The target was dynein axonemal light chain 1, a component of the motor that drives cilia. The sequence used may represent only one domain of it: MQEAVGDTLEELWISYNFIEKLKGIQCMKNLKVLYMSNNLVKDWGEFVRLADLPCLADLVFVGNPLEEKHSAEGTWMDEACKRLPNLKKLDGKGEENTD

The site lay toward the N-terminus of this sequence, where a short strand and the neighboring loops and helices presented exposed backbone, acidic side chains and hydrophobic surface.

The starting binder was a nanobody: EVQLVESGGGLVQAGGSLRLFCAASGFTVSDYLIAWLRQAPGKRREWVADIFFFGLTYYADSVKDRFTISRDNAKNTVSLQMNSLKPEDTAIYFCARSDPKRIEVGKHNTEQYPYWGQGTQVTVSS

Structure prediction before any mutation:
């Protein structure tokens, strides 16, 4: 019923907005590409909602307070990938892992 | 089938206000990026405002602080409150819906809105 919300959406480009909370994003069952750089997401509790997206493969998150904080500590990529282990690309960097 | 029907246009004096309504059928307005576009005589259609999930609203600089877009999910409608109207606001106003597979919020373009209605005329006299 409400699961029809966003069930056709595959690509969402919402960079440079004022998004703080991601409640409801789980309704986008077919979302594969999410570009949301330069928003206002600041904590891991909101970020992990993206794990509810079964098809999400390409995420751009750079410029959110959460990313800026952990990039300053050198931990962003590692901490984000731990929480979204099925991503193929994060902030323009693919899953071409350096071994 | 996707349909958008605009209403509420008319003749108003400069400095006046008008409220436009968009009734949608064949889809749920809260599922999509919904925009108001306008086209003045002899000019290209231009983006005016849009509204999306997460409470996101965005406005063209020329209408910012004068126009307010809102959505009534129970009635499946989107509206545009237009205050402090100027003669340059004279145009046909169209309600438009984004593509079902790809949405780009914050772009100032009309290409991502393949569905729109017949429009409603707004004429602002000086």
């Amino acid at each position: 019923m409400q699961e029809a919300v966003g069930d056709t959406l595959e690509e969402l480009w919402i960079s440079y907005n004022f998004i703080e909370k991601l409640k409801g994003i789980q309704c986008m069952k077919n979302l594969k590409v999410l570009y949301m750089s330069n928003n206002l997401v600041k904590d891991w509790g909101e970020f992990v909602r993206l794990a509810d997206l079964p098809c999400l493969a390409d995420l751009v998150f750079v410029g959110n307070p959460l990313e800026e904080k952990h990039s300053a500590e050198g931990t962003w990529m590692d901490e984000a990938c731990k929480r979204l282990p099925n991503l193929k690309k994060l902030d323009g960097k693919g899953e071409e892992n350096t071994d | 089938e996707v349909q958008l029907v605009e209403s509420g246009g008319g003749l108003v004096q400069a400095g006046g206000s008008l409220r436009l309504f968009c009734a949608a059928s064949g889809f749920t307005v809260s599922d999509y990026l919904i925009a108001w576009l306008r086209q003045a005589p002899g000019k290209r259609r231009e983006w005016v405002a849009d509204i999306f999930f997460f409470g996101l609203t965005y406005y063209a600089d020329s209408v910012k602080d004068r126009f307010t877009i809102s959505r009534d999910n129970a009635k499946n409608t989107v509206s545009l409150q237009m205050n402090s109207l100027k003669p340059e606001d004279t145009a046909i106003y169209f309600c438009a819906r984004s593509d079902p597979k790809r949405i780009e919020v914050g772009k100032h373009n009309t290409e991502q809105y393949p569905y729109w209605g017949q429009g409603t005329q707004v004429t602002v006299s000086s």

Numbering is sequential along each chain and follows no antibody scheme; residues belong to the binder unless marked as the target's. All structures and outcomes were computed, not measured. Each variant was made from, and compared with, the best design so far, called the reference.

At the start, CDR3 residues 100 to 105 ran alongside the target strand, forming backbone hydrogen bonds. In CDR2, F52, F53, F54 and L56 covered a largely hydrophobic patch, while D31 of CDR1 touched target V5.

Once R102K/N109T was introduced, the nanobody was predicted to bind about as before. Lysine preserved the positive charge and the salt bridge to target E11, and also lay against target W13. Position 109 made no lasting contact with either side chain. The starting design remained the reference.

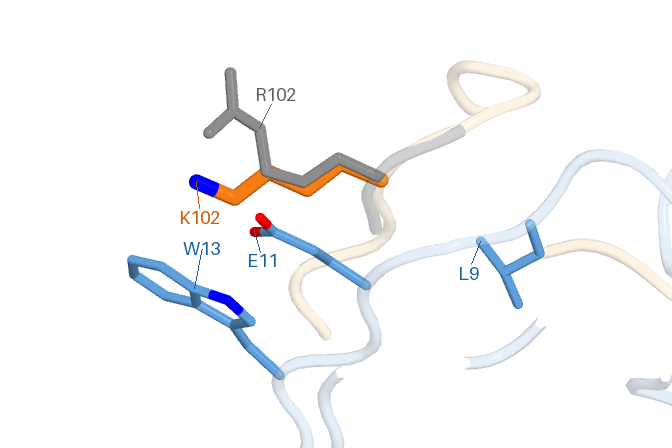
R102K beside target L9, E11 and W13, with the old side chain gray, the new one orange and target residues blue. These views use one predicted model apiece and draw its polar contacts as dashes; some don't hold up in repeat predictions, and the text doesn't count them.

D31T/K101R/R102L strongly disfavored complex formation in the prediction. Leucine could not reproduce the salt bridge from R102 to target E11, but no reliable binding arrangement emerged, so the three effects could not be separated.

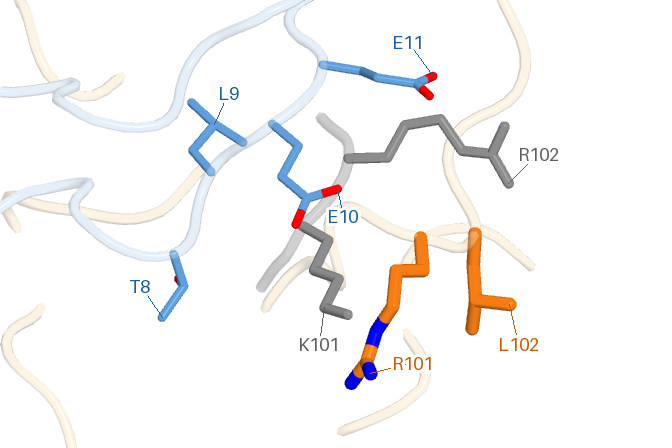
K101R/R102L laid onto the reference pose, near target T8, L9, E10 and E11.

In the F52V/L56H variant, predicted recognition of the target was far poorer. F52 had rested on target L12 and I14, and L56 on target N17 and I19. Shrinking one and making the other more polar plausibly spoiled the hydrophobic fit, although the new pose was too uncertain to show this.

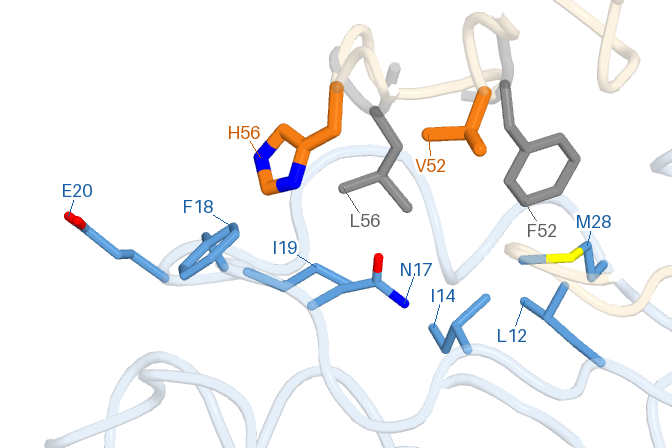
F52V/L56H with target L12, I14, N17 and I19.

It seemed that P100F/I103S/V105H left predicted affinity far lower. All three positions had hydrogen-bonded to the target through their backbone, with I103 also contacting target L9 and L12, and V105 target I14. With two of these hydrophobic side chains made polar, the binder could not be placed reliably.

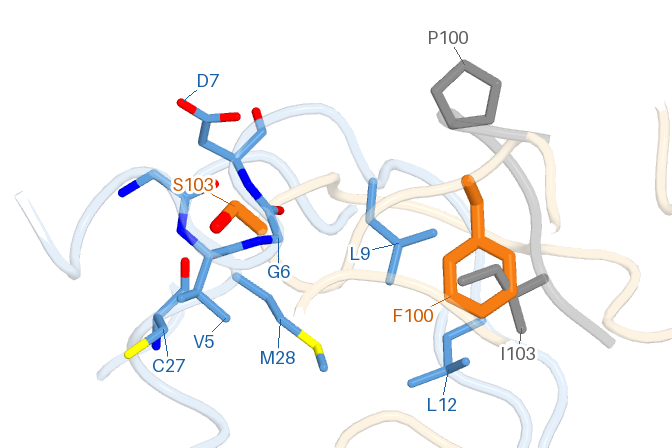
P100F/I103S laid onto the reference pose, near target V5, L9 and L12.

T57I/R102K/N109T: a better predicted binder, and the new reference. Since R102K/N109T alone had been neutral, the comparison pointed to T57I in CDR2. Yet neither threonine nor isoleucine there touched the target consistently, and K102 now lay against target E11 and W13 without a salt bridge. The contacts did not explain the gain.

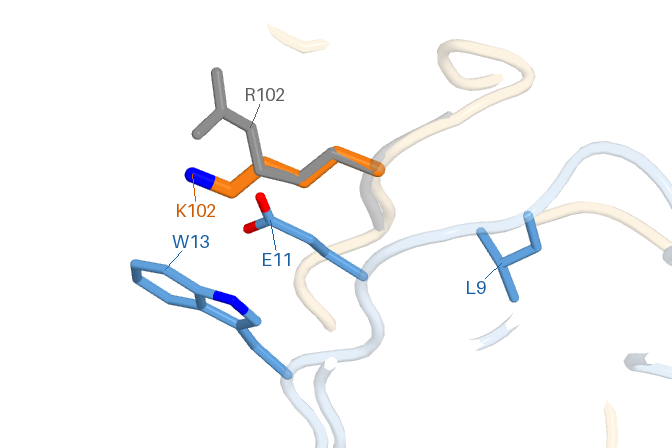
R102K with target L9, E11 and W13.

Basically, F53M/F54L pushed predicted binding upward, and both mutations were carried forward. The flexible M53 reached target M28, whereas F53 had lain on target G24. The smaller L54 kept target I19 and L22 but lost target I14 and I25. Elsewhere, target E3 gained hydrogen bonds from the G26 backbone and Y32, plus a salt bridge from R97, while D31 lost a hydrogen bond to target G6 and K101 its packing against target E10. This variant alone could not say which mutation helped.

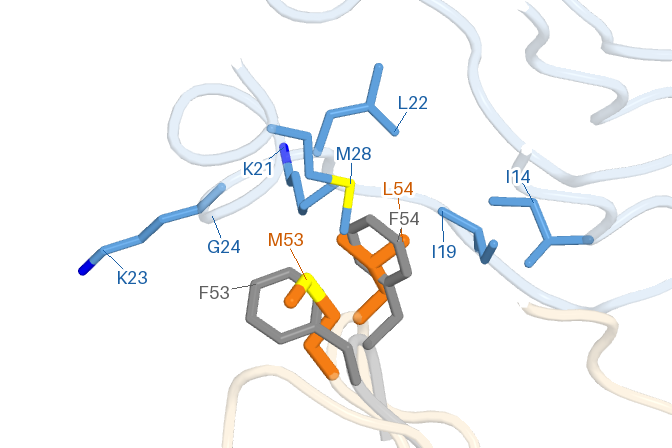
F53M/F54L among target I14, I19, L22, G24 and M28.

With I103S in place, the nanobody was predicted to bind far more loosely. Serine kept the backbone hydrogen bonds to target E11 and W13 and still touched target L9, but no longer reached target L12. Hydrogen bonds from CDR1 to target E3 and V5 also disappeared. Backbone pairing apparently needed the support of a bulky hydrophobic side chain.

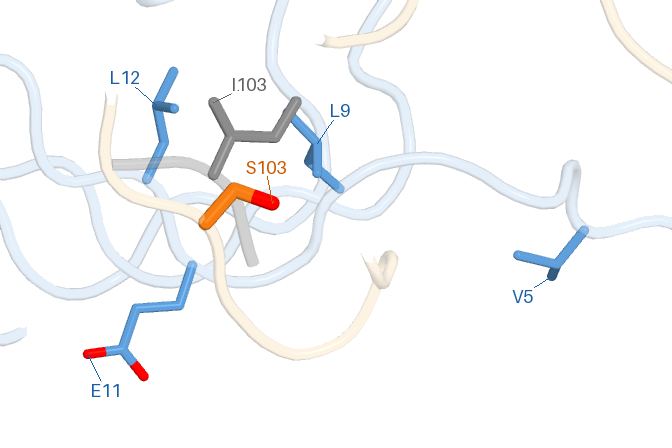
I103S with target V5, L9, E11 and L12.

E104L was computed to disfavor complex formation heavily. Both glutamate and leucine lay against target W13, so a more hydrophobic partner for that ring was no automatic benefit. Y32 lost its hydrogen bond to target E3 while K102 gained a salt bridge to target E11, an exchange that hardly explained so large a drop.

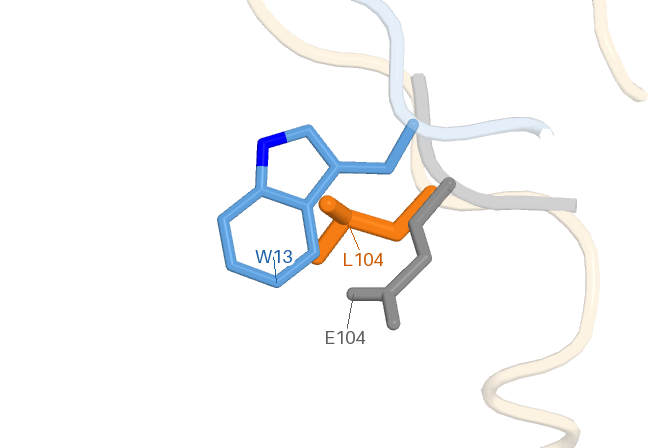
E104L beside target W13.

In the Y58N/K102R/H108R variant, modelled recognition was poorer. The short asparagine lost the hydrogen bond that Y58 had made to target N17. R102 restored the salt bridge to target E11, and position 108 had no stable contact before or after. Y58N was thus the likeliest cause, though it was not tested alone.

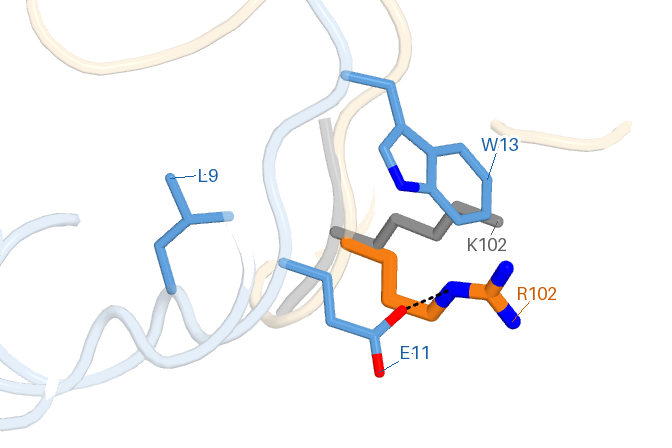
K102R with target L9, E11 and W13.

L56I/R97P/K101R appeared to leave predicted affinity much lower, and yielded no dependable pose. Proline removed the charge that had paired R97 with target E3 and may have distorted the base of CDR3. Altered branching at position 56, beside target N17 and I19, could also have contributed, as could K101R.

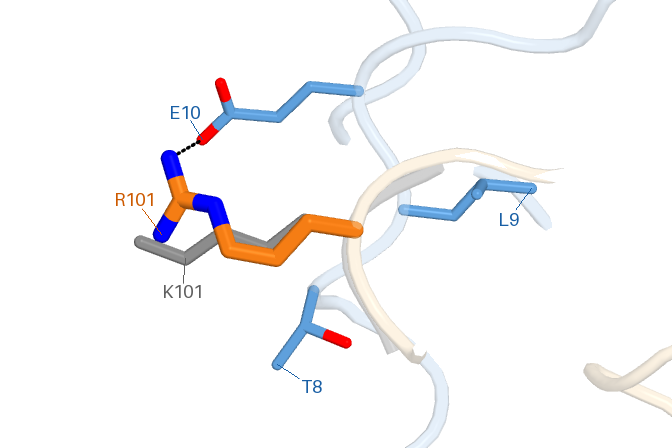
K101R near target T8, L9 and E10.

P100Y: a far worse binder by prediction. Tyrosine retained proline's contacts with target T8 and L9, and the only loss was the hydrogen bond from Y32 to target E3. Perhaps the rigid proline held the loop in shape, but the contacts left the size of the effect unexplained.

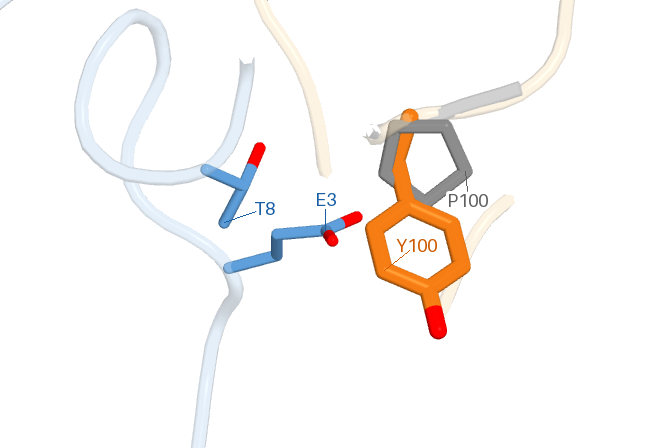
P100Y near target E3 and T8.

In essence, Y32A/I103E drove expected binding sharply downward, leaving no trustworthy pose. Alanine could not make tyrosine's hydrogen bonds to target E3 and V5. Glutamate put a charge where isoleucine had met target L9 and L12, and burying an unpaired charge is generally costly.

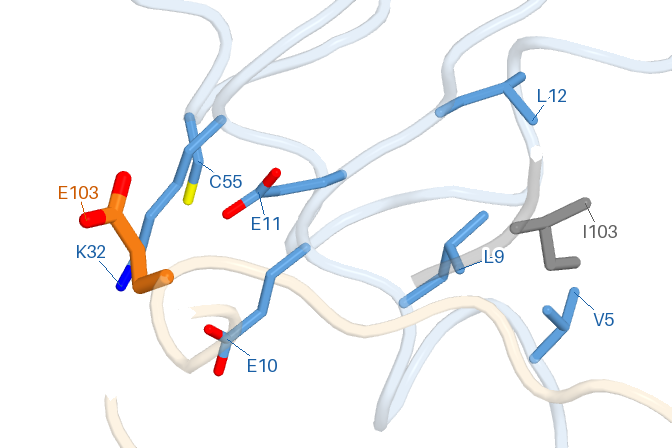
I103E laid onto the reference pose, near target L9, E10, E11 and L12.

Once V105G was made, the modelled nanobody bound much more loosely. Glycine kept the backbone hydrogen bond to target W13 but had no side chain to cover target I14, and probably made the loop floppier. CDR2 picked up contacts with target G24, C27 and M28, while G26, Y32 and R97 all lost their bonds to target E3.

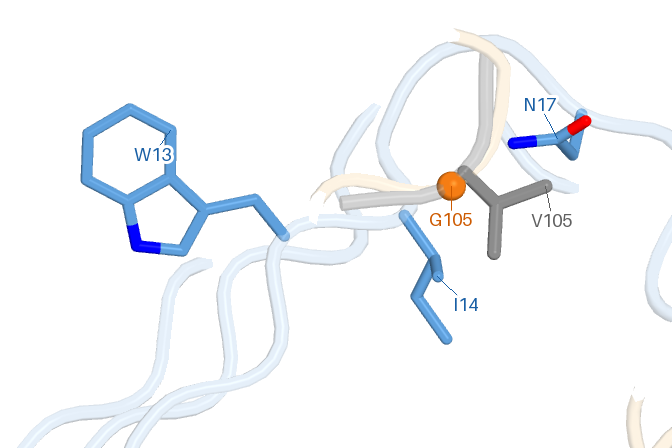
V105G with target W13, I14 and N17.

Y58F disfavored complex formation, according to the prediction. Removing just the hydroxyl abolished the hydrogen bond to target N17, and the one from Y32 to target E3 went too. Together with the earlier asparagine, this suggested that position 58 needed both reach and a polar tip.

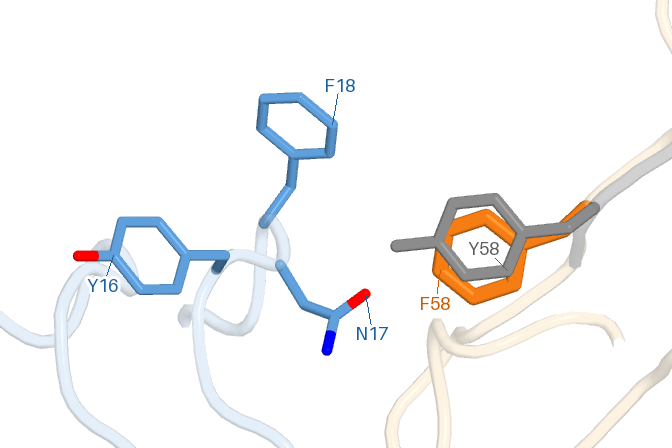
Y58F beside target Y16, N17 and F18.

In the L54F variant, predicted recognition was better, and it became the reference. The restored ring regained target I14 and I25 while keeping target I19 and L22, presumably filling the patch more completely, and M53 added contact with target G24. The earlier gain from F53M/F54L could now be traced to methionine: a favorable pair had concealed an unfavorable mutation.

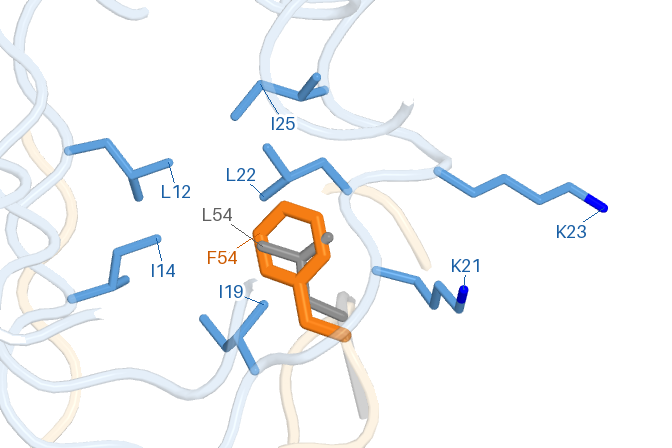
L54F among target I14, I19, L22 and I25.

Y32E/E104A/Y115W evidently left computed affinity far lower. E32 still touched target V5 but lost tyrosine's hydrogen bonds, and its charge may have repelled target E3. A104 only grazed target W13, and W115 gave up a marginal contact with target E3. A new salt bridge from K102 to target E11 did not compensate.

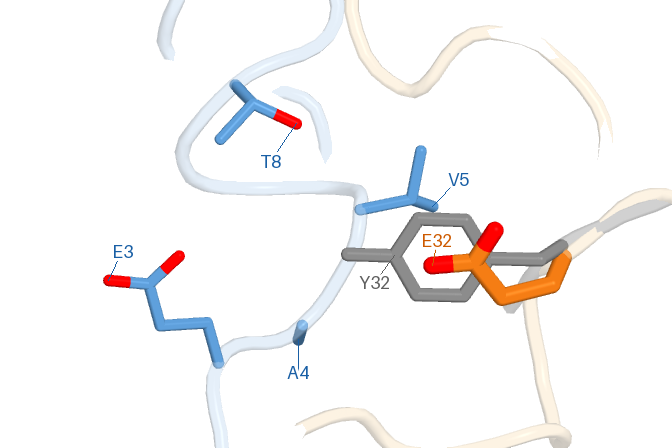
Y32E with target E3, A4, V5 and T8.

Y32E/I103E/E104D: a much worse predicted binder, with no reliable placement. Two new negative charges faced an already acidic site, replacing side chains that had covered target V5, L9 and L12, and aspartate shortened the reach toward target W13. Repulsion and lost packing were both plausible causes.

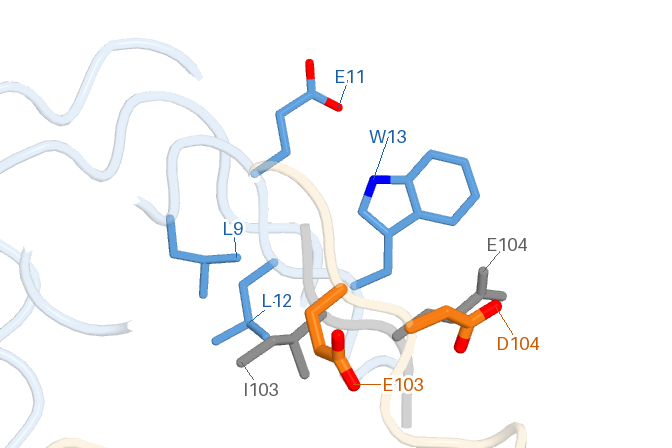
I103E/E104D with target L9, E11, L12 and W13.

Put simply, R97H/P100L/I103T pushed predicted binding steeply downward. H97 lost the salt bridge to target E3, L100 the packing against target T8, and T103 the contact with target L9. CDR1 also lost contacts with target E3 and V5. The backbone hydrogen bonds at positions 100 and 103 survived, again suggesting that they were insufficient alone.

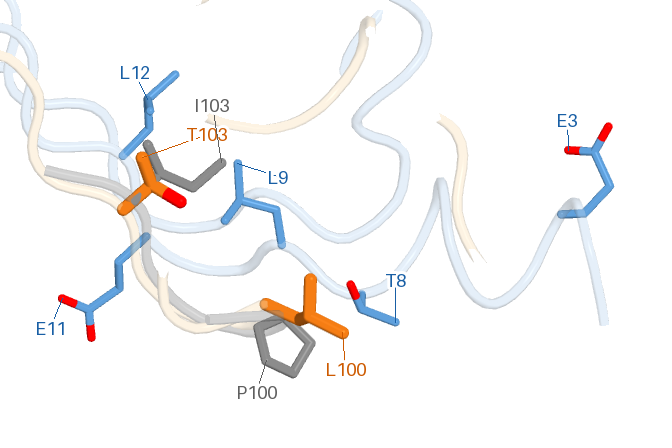
P100L/I103T with target T8, L9, E11 and L12.

The best design overall was the one produced by L54F. It differed from the start by F53M/T57I/R102K/N109T and was predicted to bind far better, with a confidently modelled interface.

Its sequence was: EVQLVESGGGLVQAGGSLRLFCAASGFTVSDYLIAWLRQAPGKRREWVADIFMFGLIYYADSVKDRFTISRDNAKNTVSLQMNSLKPEDTAIYFCARSDPKKIEVGKHTTEQYPYWGQGTQVTVSS

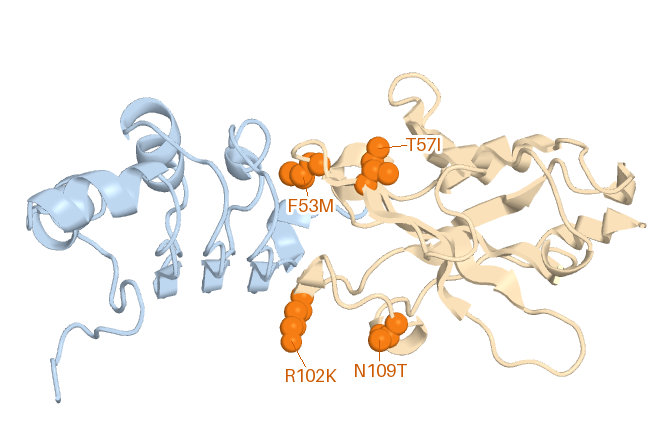
The final complex, with the target pale blue, the binder pale orange and the side chains of F53M/T57I/R102K/N109T as orange spheres.

The predictions favored a CDR3 whose backbone paired with target residues 8 to 13, supported by proline at 100, hydrophobic I103 against target L9 and L12, E104 against target W13, and V105 against target I14. Either lysine or arginine served at 102. In CDR2 they favored methionine at 53, a large aromatic ring at 54 and the Y58 hydroxyl for target N17, with hydrophobic F52 and L56 retained; isoleucine at 57 helped for no visible reason. G26, Y32 and R97 held target E3, and the Y32 hydrogen bond was missing from many poorer variants. The predictions argued against shrinking the hydrophobic anchors, making them polar, adding negative charge at 32 and 103, or assuming that a substitution was harmless because its backbone hydrogen bonds survived.